# Mutating a nanobody against an ASCH domain-containing protein

Target, an ASCH domain-containing protein: MGFQTEFNSVCKFKNDQELYELFEYGRGKMVKEGFRVFPTGQKVIAYTPDNVAVAIVRIVGCIAEINFQGEEVTEVEMEFIRKLNEEESRIQTKLAFEMFFGEQKV

Starting nanobody, numbered sequentially along the chain: QVQLVESGGGLVQAGGSLRLSCGASGTIDSYNAIGWYRQASGKQRELVASIIFRDFNFYADSVKGRFTISRDNAKNTVYLQMNSLKPEDTAVYYCKAAENYGGQRFSYWGQGTQVTVSS

Co-folded model of the target and the binder:
Amino acid sequence: MGFQTEFNSVCKFKNDQELYELFEYGRGKMVKEGFRVFPTGQKVIAYTPDNVAVAIVRIVGCIAEINFQGEEVTEVEMEFIRKLNEEESRIQTKLAFEMFFGEQKV
Amino acid sequence: QVQLVESGGGLVQAGGSLRLSCGASGTIDSYNAIGWYRQASGKQRELVASIIFRDFNFYADSVKGRFTISRDNAKNTVYLQMNSLKPEDTAVYYCKAAENYGGQRFSYWGQGTQVTVSS
């Protein structure tokens, strides 16, 4: 790549409003800093801003763009598939800290 | 079909407290989201608080720190504890649940319970 592009295989929401809208309406969007590639058409785990695993979602699409302020961003659209149960959330959250996020407060 | 029944509304003085209850026909965890909306006379219905995941609750800014949403899974009931009530909280409060079946989104509303906060 001739520019900095990050490959992402999870949906980590940056704010509570985006996450609420996903759960309430069954479809969501999030904006990530930088140019990122998400696996369109595939299911991934959605995480809260505090890195708690909460749902399975399907990536509908993503658009890398430069916003009005000249910042590189990626808008990601996803559809809600299902909520994780408590055990799934606990295990997946633990694994995600080991694999992606490192040590964080929950 | 999902049935939601609210109770606990009434008249209370400013600074007082009320607890609303929403009895649901389904298991609370089966809903994508379940929570409370309110509609004051002449205004649009607005979100108050919602449970979207066991330990993740979402609140409108106007009620943060004063209202607490919770649930009792054994009773299939969602609660809204309303503290430090203000006259501006006067509204009909509605329980709402959201589900997603087969790619379709469904919303279910209770009939509402009146909360009136006097000065």
């Amino acid at each position: 790549m001739g520019f900095q592009t990050e490959f992402n295989s999870v949906c980590k929401f940056k704010n509570d409003q985006e996450l609420y809208e996903l759960f309430e309406y069954g479809r969501g969007k999030m904006v990530k800093e930088g140019f990122r590639v998400f696996p369109t058409g595939q299911k991934v785990i959605a995480y809260t801003p505090d890195n708690v695993a909460v749902a399975i979602v399907r990536i509908v699409g993503c658009i890398a763009e430069i916003n009005f302020q000249g910042e590189e961003v990626t808008e990601v659209e996803m559809e809600f598939i299902r909520k994780l149960n408590e055990e799934e959330s606990r295990i997946q959250t633990k694994l995600a800290f080991e694999m992606f996020f490192g040590e964080q407060k929950v | 079909q999902v049935q939601l029944v609210e109770s606990g509304g009434g008249l209370v003085q400013a600074g007082g407290s009320l607890r609303l209850s929403c009895g649901a026909s389904g298991t609370i965890d089966s809903y994508n989201a379940i929570g409370w909306y309110r509609q004051a006379s002449g205004k649009q219905r607005e979100l108050v608080a919602s449970i979207i995941f066991r330990d993740f609750n979402f609140y409108a800014d106007s009620v943060k720190g004063r209202f607490t949403i919770s649930r009792d899974n054994a009773k299939n009931t969602v609660y809204l504890q309303m503290n430090s009530l203000k006259p501006e909280d006067t509204a009909v409060y509605y329980c709402k649940a959201a589900e997603n079946y087969g790619g379709q989104r469904f919303s279910y509303w209770g009939q509402g319970t009146q909360v009136t906060v006097s000065s």

All structures and binding effects described here were computed, and only experiments could confirm them.

1. Y31L + A33G + F56M was predicted to bind far worse than the starting nanobody, which remained the current lead. In that lead, binder Tyr31 made a backbone hydrogen bond to target Lys83, and its CDR1 neighbor Ala33 grazed target Phe23 and Glu24. Phe56 in CDR2 lay against target Asp16, Leu19 and Thr48. The variant could not be placed reliably on the target. Removing two rings and adding a flexible glycine may have loosened the loops, but no single mutation could be blamed.

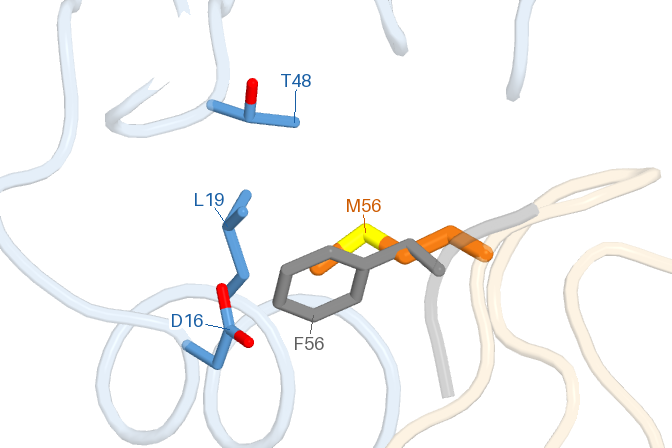
F56M near target Asp16, Leu19 and Thr48, with the old side chain in gray, the new one in orange and target residues in blue. Dashes in these pictures mark polar contacts in a single prediction; a bond that most other predictions lack is treated as absent in the text.

2. F53M gave a predicted loss and was dropped. Phe53 in CDR2 had rested on target Val54 and Ser89. Methionine kept Val54 but exchanged Ser89 for Lys83, and the adjacent binder Ile52 lost its contact with target Leu19. Both side chains are hydrophobic, so the difference probably lay in shape: a flexible chain may have supported this part of the loop less well than a flat, rigid ring.

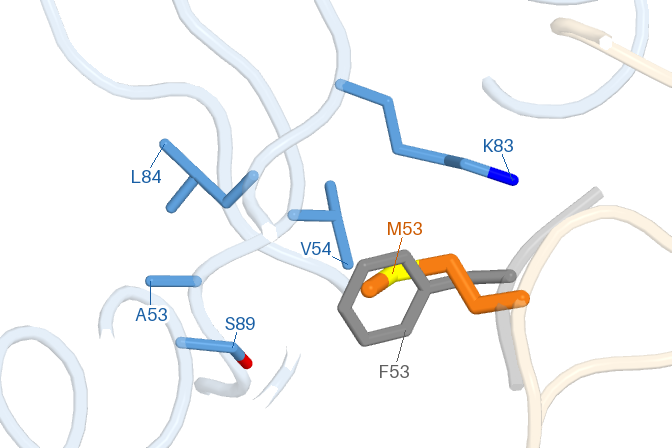
F53M beside target Ala53, Val54, Lys83, Leu84 and Ser89.

3. N32R + S50R + F53Y was inferior to the current lead by the score and was not kept. Binder Asn32 in CDR1 had packed against target Phe80. Arg32 retained that contact, reached Phe23 and Gly26, and hydrogen-bonded to the backbone of Phe23 and Glu24. In CDR2, Arg50 traded the serine's contact with target Tyr20 for a salt bridge to Glu24, while Tyr53 held only Val54. The nanobody also shifted, breaking the hydrogen bonds from its Asp29 to target Lys83 and from its framework Tyr37 to target Tyr20, as well as the salt bridge from its Arg54 to target Glu86. Making room for two long arginines may have cost more than their new bonds returned.

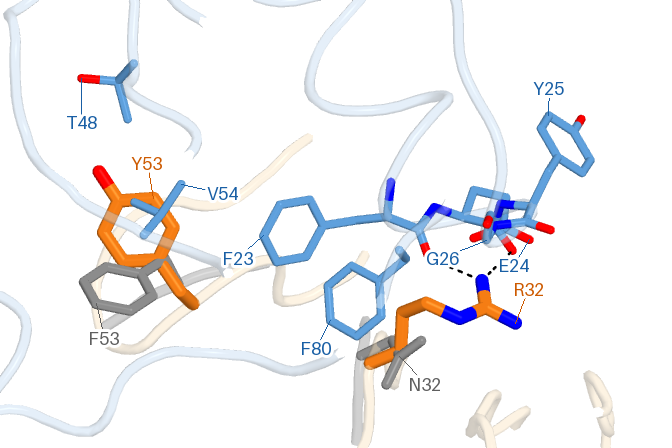
F53Y and N32R with target Phe23, Glu24, Tyr25, Gly26, Thr48, Val54 and Phe80.

4. F53H left predicted binding about the same, so Phe53 stayed. Like methionine, histidine packed against target Val54 and Lys83 in place of Val54 and Ser89. This time, however, binder Ile52 kept its packing and gained a backbone hydrogen bond to target Lys83. The comparison suggested that a flat ring suited position 53 and that some polarity was acceptable there.

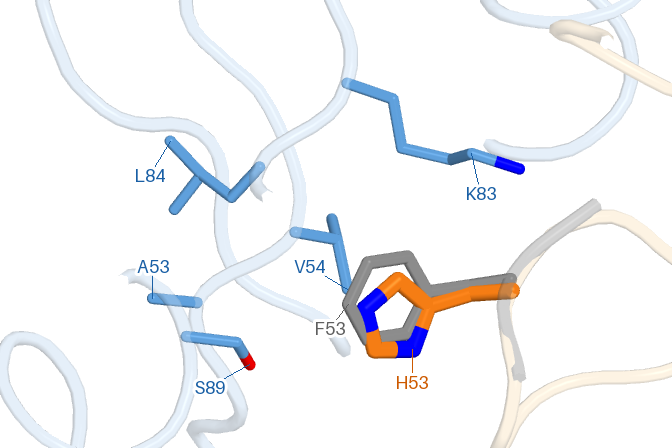
F53H beside target Ala53, Val54, Lys83, Leu84 and Ser89.

5. S50M + F53Y + A98R brought a large predicted loss and was discarded. In the current lead, two small binder residues sat directly against a target helix, Ser50 on Tyr20 and CDR3 Ala98 on Glu24. Enlarging both could have crowded that helix, even though arginine complements glutamate in charge. No dependable complex emerged, so the effect of Tyr53 could not be separated from theirs.

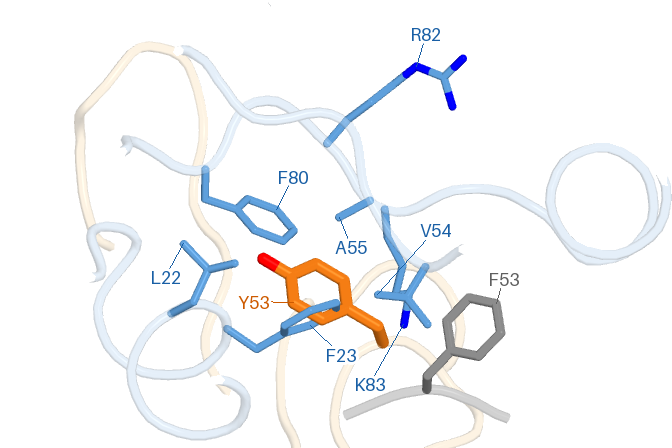
F53Y, with the variant overlaid on the earlier design's pose, among target Leu22, Phe23, Val54, Ala55, Phe80, Arg82 and Lys83.

6. F56R was predicted to bind better and became the current lead. The phenylalanine had lain against target Asp16, Leu19 and Thr48, offering nothing to the aspartate's charge. Arginine gave up Leu19, kept Thr48 and formed salt bridges with both Asp16 and Asp50. Binder Phe53 also picked up a contact with target Phe23. As a lone mutation, it could take the credit, most likely because its long chain delivered a positive guanidinium group to two carboxylates.

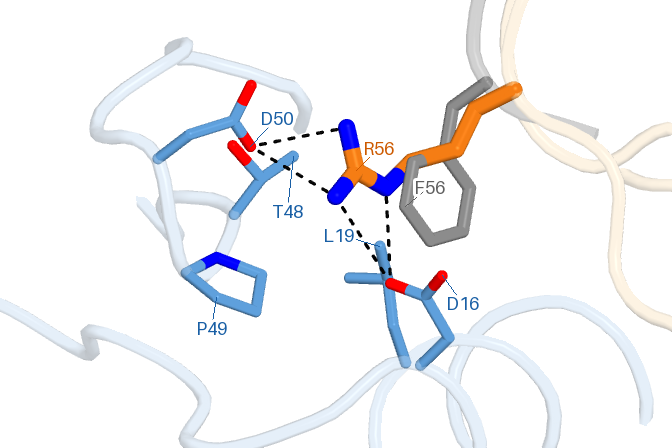
F56R with target Asp16, Leu19, Thr48, Pro49 and Asp50.

7. With F53A + R54K + K96F, the predicted loss was large, and the Arg56 design remained the lead. Binder Phe53 had touched target Phe23, Val54, Lys83 and Ser89, of which alanine reached only Val54. Lys54 in CDR2 still lay against target Glu86 but lacked the arginine's salt bridge, despite carrying the same charge. In CDR3, Phe96 likewise packed on target Glu24 without the salt bridge that Lys96 had made. Losing a ring's packing and two ion pairs together plausibly explained the result.

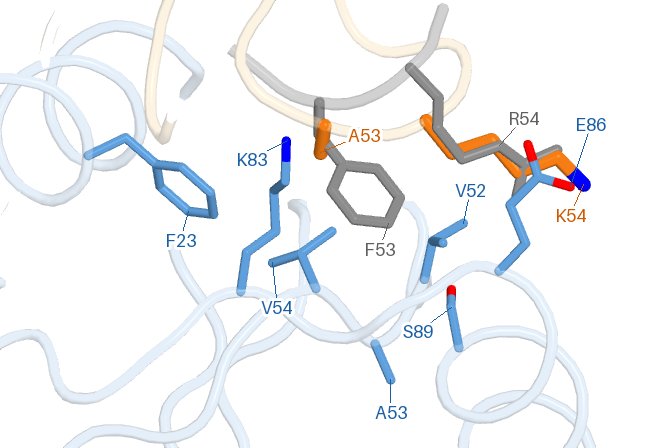
F53A and R54K near target Phe23, Val52, Ala53, Val54, Lys83, Glu86 and Ser89.

8. S50A + R54K + R56H was far inferior by the score and was set aside. Binder Ala50 packed against target Tyr20 much as serine had, but Lys54 again failed to form the salt bridge to target Glu86. His56 touched target Asp16 and Thr48 and hydrogen-bonded to Asp16, yet both of the arginine's salt bridges were gone, as might be expected of a shorter, mostly neutral side chain. Target Phe23 gained a contact with binder Asn32 and lost one with binder Phe53. The missing charge pairs in CDR2 seemed the likeliest cause.

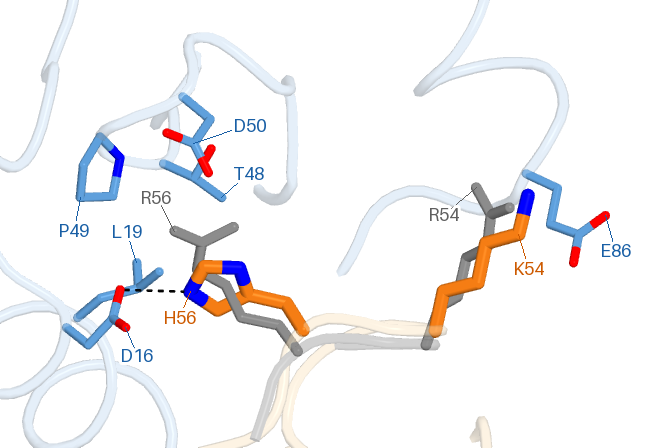
R56H and R54K with target Asp16, Leu19, Thr48, Pro49, Asp50 and Glu86.

9. Y31R + R56L + F58N was predicted to bind worse, and the current lead stood. The nanobody adopted a different pose altogether. Arg31 lay against target Glu6, whereas Tyr31 had bonded through the backbone to Lys83. Leu56 met target Lys12, Tyr47, Asn51 and Phe97, away from the two aspartates. Asn58 also touched Phe97, whereas Phe58 in CDR2 had covered target Asp16, Gln17 and Tyr20. Removing both the charge and the ring from this end of CDR2 may have left too little to hold the original orientation.

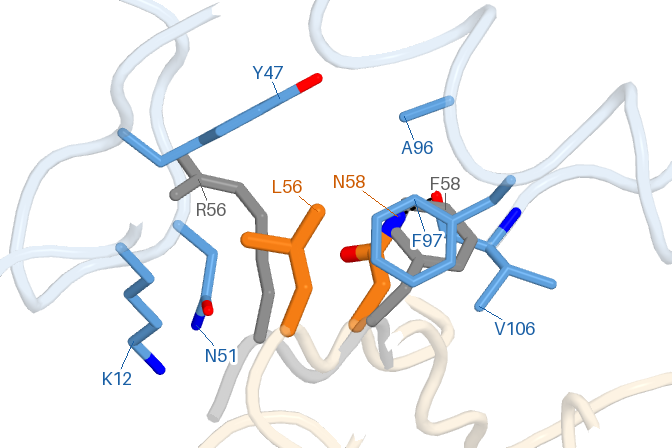
R56L and F58N, with the old binder overlaid on the new pose, near target Lys12, Tyr47, Asn51, Ala96, Phe97 and Val106.

10. K96R + N100S + R105S, all in CDR3, scored about level with the current lead and was not adopted. Arg96 preserved the salt bridge to target Glu24 and added a hydrogen bond to its backbone. Ser100 packed on target Phe80, which asparagine had only brushed. Ser105 stayed against target Tyr25 but bonded to the backbone of Glu24, where Arg105 had bonded to that of Phe23 and Tyr25. Binder Ala33 gained packing with target Glu24 and Ser50 a hydrogen bond to it, while binder Phe53 lost target Phe23. These changes may have canceled out, and they suggested that position 105 did not need a positive charge.

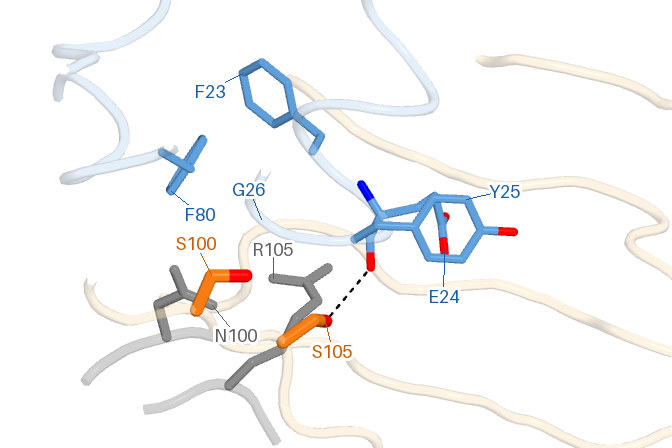
R105S and N100S beside target Phe23, Glu24, Tyr25, Gly26 and Phe80.

11. A predicted loss followed D29S + R54N + K96R, so the lead was unchanged. Ser29 in CDR1 kept the backbone hydrogen bond to target Lys83. Arg96 behaved as in the previous variant, with the same added contacts from binder Ala33 and Ser50 to target Glu24. The conspicuous difference was Asn54, short and neutral, which hardly reached target Glu86 and made no salt bridge. That pointed to the loss of Arg54 as the main cost, although it was not tested alone.

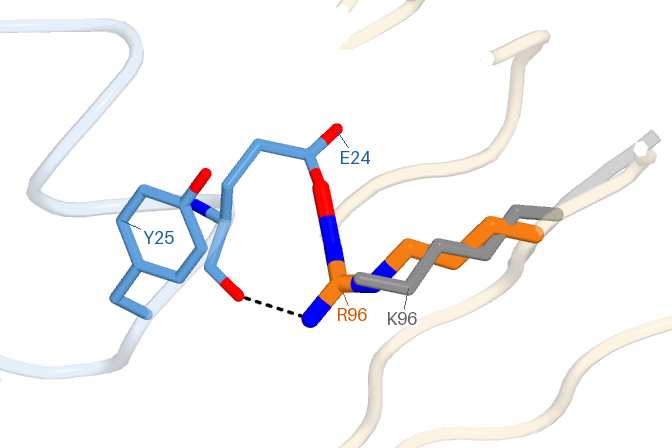
K96R beside target Glu24 and Tyr25.

12. N32D + N100T + R105N was superior by the score and took over as the current lead. Asp32 packed against target Phe80 as asparagine had. Thr100 turned a glancing contact with Phe80 into packing on both Phe80 and Gly26, perhaps helped by its branched shape. Asn105 remained against target Tyr25 and hydrogen-bonded to the backbone of Glu24 and Tyr25, replacing the arginine's bonds to Phe23 and Tyr25. Binder Ala33 settled against target Glu24, while binder Phe53 lost target Lys83. Compact polar residues appeared to fit well where this target helix ends, but the gain belonged to the three mutations together.

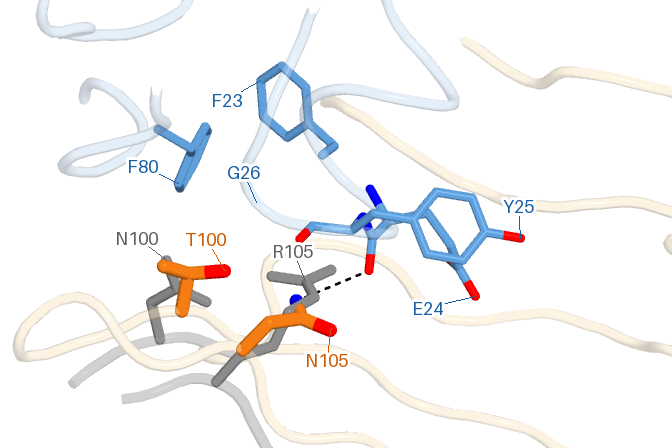
R105N and N100T beside target Phe23, Glu24, Tyr25, Gly26 and Phe80.

13. Y31F made essentially no difference to predicted binding, and Tyr31 was retained. The backbone hydrogen bond to target Lys83 persisted with phenylalanine. The tyrosine hydroxyl therefore seemed dispensable, as would be expected for a residue that engaged the target through the main chain.

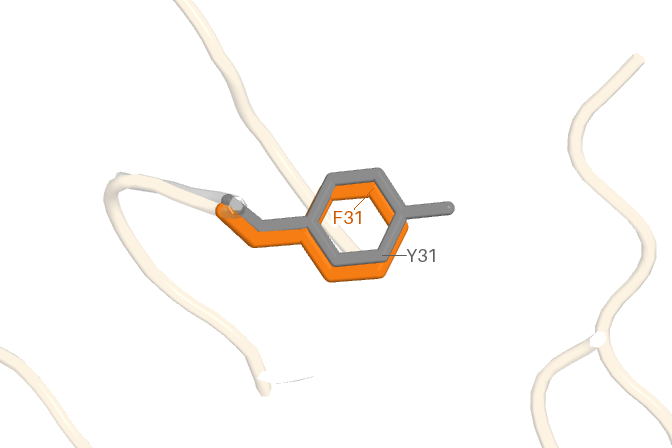
Y31F, with no target residue close enough to be drawn.

14. F53W + R56K + K96L was predicted to bind far worse and was not carried forward. No reliable binding pose was found. Tryptophan may have been too bulky for the space Phe53 occupied among target Phe23, Val54 and Ser89. Lys56 kept a positive charge but lacked the broad guanidinium that had bridged target Asp16 and Asp50, and Leu96 could not form an ion pair with target Glu24. Any of the three could have contributed.

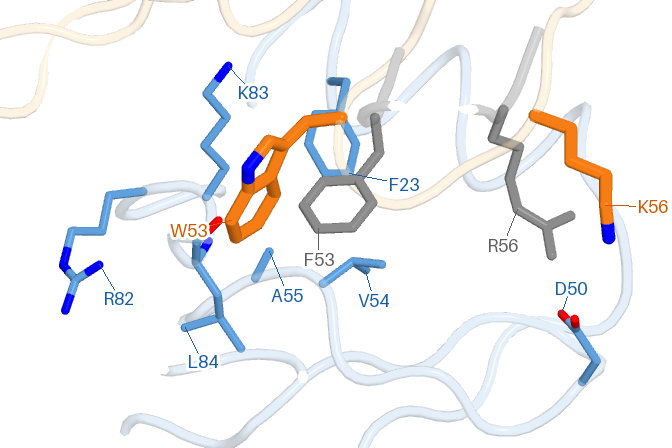
F53W and R56K, with the variant overlaid on the earlier design's pose, near target Phe23, Asp50, Val54, Ala55, Arg82, Lys83 and Leu84.

15. F53Y + F58Y + Y101L produced a predicted gain, and all three mutations passed into the current lead. Tyr53 kept target Phe23 and Val54, gave up Ser89, added packing on Lys83 and Leu84, and hydrogen-bonded to the Leu84 backbone. Tyr58 covered target Asp16, Gln17 and Tyr20 just as phenylalanine had. Position 101 in CDR3 made no consistent target contact before or after. The new bond at position 53 was the most visible explanation, though not an isolated one. F53Y had also appeared in variants 3 and 5, whose losses may have come from the large residues introduced alongside it.

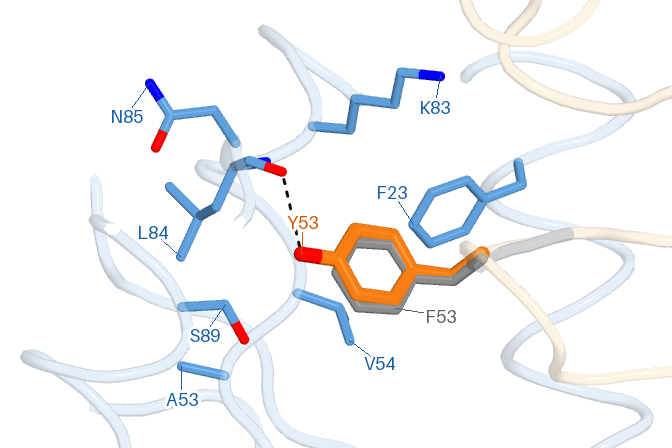
F53Y with target Phe23, Ala53, Val54, Lys83, Leu84, Asn85 and Ser89.

16. By the score, S30W + Y58H + N105H was far inferior, and the current lead was kept. Trp30 in CDR1 only skimmed target Lys83, as serine had, so its bulk bought no packing. His58 hydrogen-bonded to target Gln17 and stayed against Tyr20 but lost Asp16. His105 added packing on target Gly26 and kept the backbone bond to Glu24 while losing that to Tyr25. Binder Tyr37 gained packing on target Glu24. These modest exchanges did not account for so large a predicted loss.

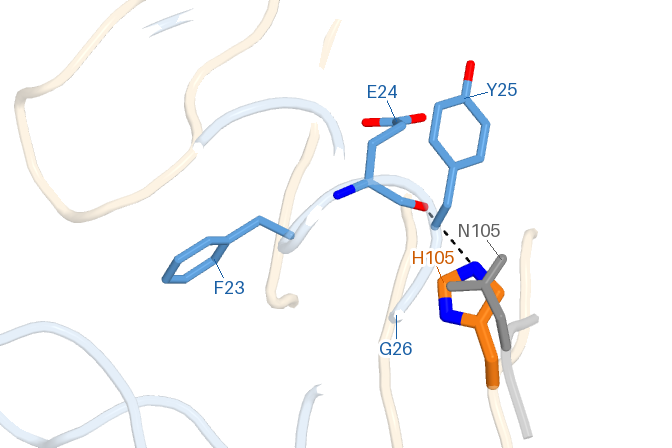
N105H beside target Phe23, Glu24, Tyr25 and Gly26.

17. D29N + R56L + A98I led to a large predicted loss and was dropped, with no trustworthy model of the complex. Leucine could not reproduce the salt bridges from binder Arg56 to target Asp16 and Asp50. Isoleucine added branched bulk where binder Ala98 sat against target Glu24. Both seemed likelier causes than D29N, since the hydrogen bond from position 29 to target Lys83 involved the backbone and had survived a change to serine.

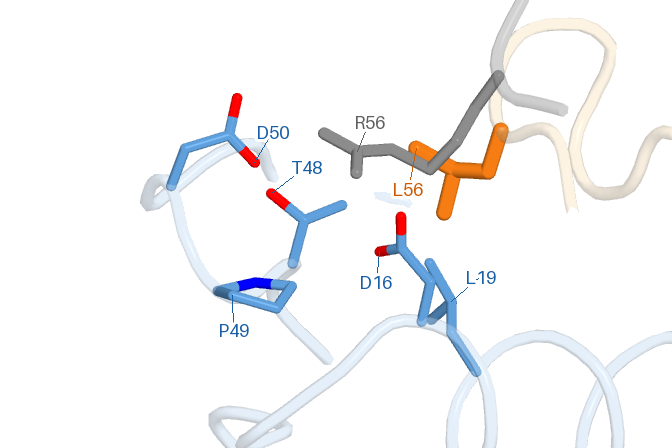
R56L, with the variant overlaid on the earlier design's pose, near target Asp16, Leu19, Thr48, Pro49 and Asp50.

18. I52N + Y53F + Y58D was predicted to bind far worse than the current lead, which stayed in place. This variant also lacked a convincing pose. Binder Ile52 had packed against target Leu19, Tyr20 and Phe23, a hydrophobic patch poorly matched by asparagine. Asp58 removed the ring from target Tyr20 and would have put a negative charge near target Asp16. Phe53 lacked the tyrosine hydroxyl but had served in earlier leads, so the other two mutations were the stronger suspects.

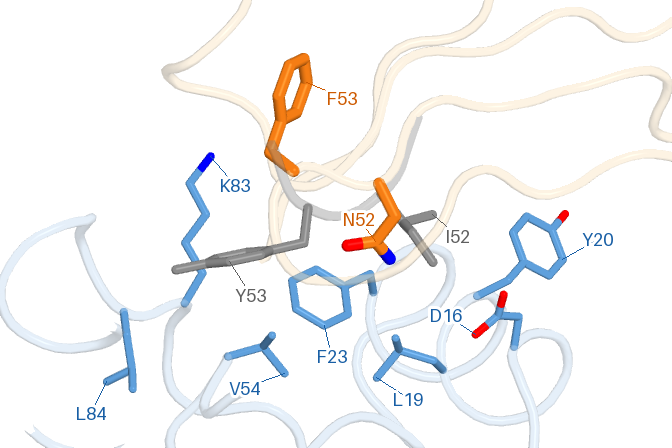
Y53F and I52N, with the variant overlaid on the earlier design's pose, near target Asp16, Leu19, Tyr20, Phe23, Val54, Lys83 and Leu84.

The best design overall was variant 15, carrying N32D + F53Y + F56R + F58Y + N100T + Y101L + R105N. It was predicted to bind far better than the starting nanobody, and its interface was modelled with confidence.

Final sequence: QVQLVESGGGLVQAGGSLRLSCGASGTIDSYDAIGWYRQASGKQRELVASIIYRDRNYYADSVKGRFTISRDNAKNTVYLQMNSLKPEDTAVYYCKAAETLGGQNFSYWGQGTQVTVSS

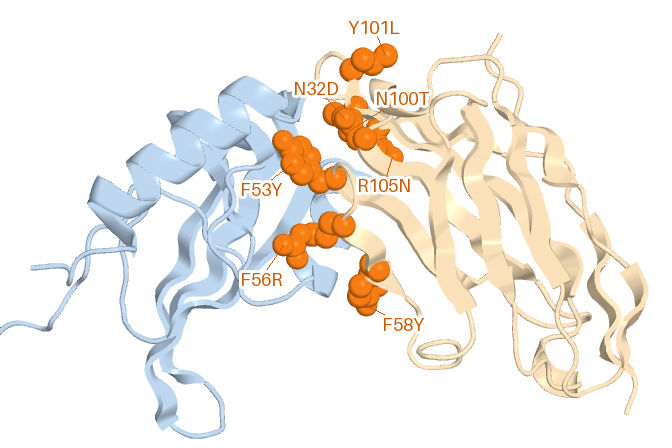
The whole final complex, with the target in pale blue, the binder in pale orange and the side chains that differ from the start as orange spheres.

The predictions favored a binder that met the target's acidic residues with long, positive side chains. Arginine at binder position 56, bridging target Asp16 and Asp50, had the clearest support. Arginine at 54 paired with target Glu86 where lysine and asparagine did not, and either lysine or arginine at 96 paired with target Glu24.

Between these charges, the models favored hydrophobic and aromatic packing. Binder Ile52 covered target Leu19, Tyr20 and Phe23, phenylalanine or tyrosine at 58 lay on Tyr20, and framework Leu47 and Tyr37 contributed packing on Tyr20 and hydrogen bonds to Tyr20 and Glu24, respectively. Position 53 suited a single aromatic ring against target Val54, with tyrosine also able to bond to the Leu84 backbone. Compact polar residues at 32, 100 and 105 fitted around target Tyr25, Gly26 and Phe80, while positions 29 and 31 held target Lys83 through backbone bonds.

The predictions argued against replacing Arg54 or Arg56, putting a hydrophobic residue at 96, enlarging the small residues at 50 and 98, or placing small polar or acidic residues at 52 and 58. These cautions rested on variants with several mutations, so each was less certain than the predicted benefit of arginine at 56.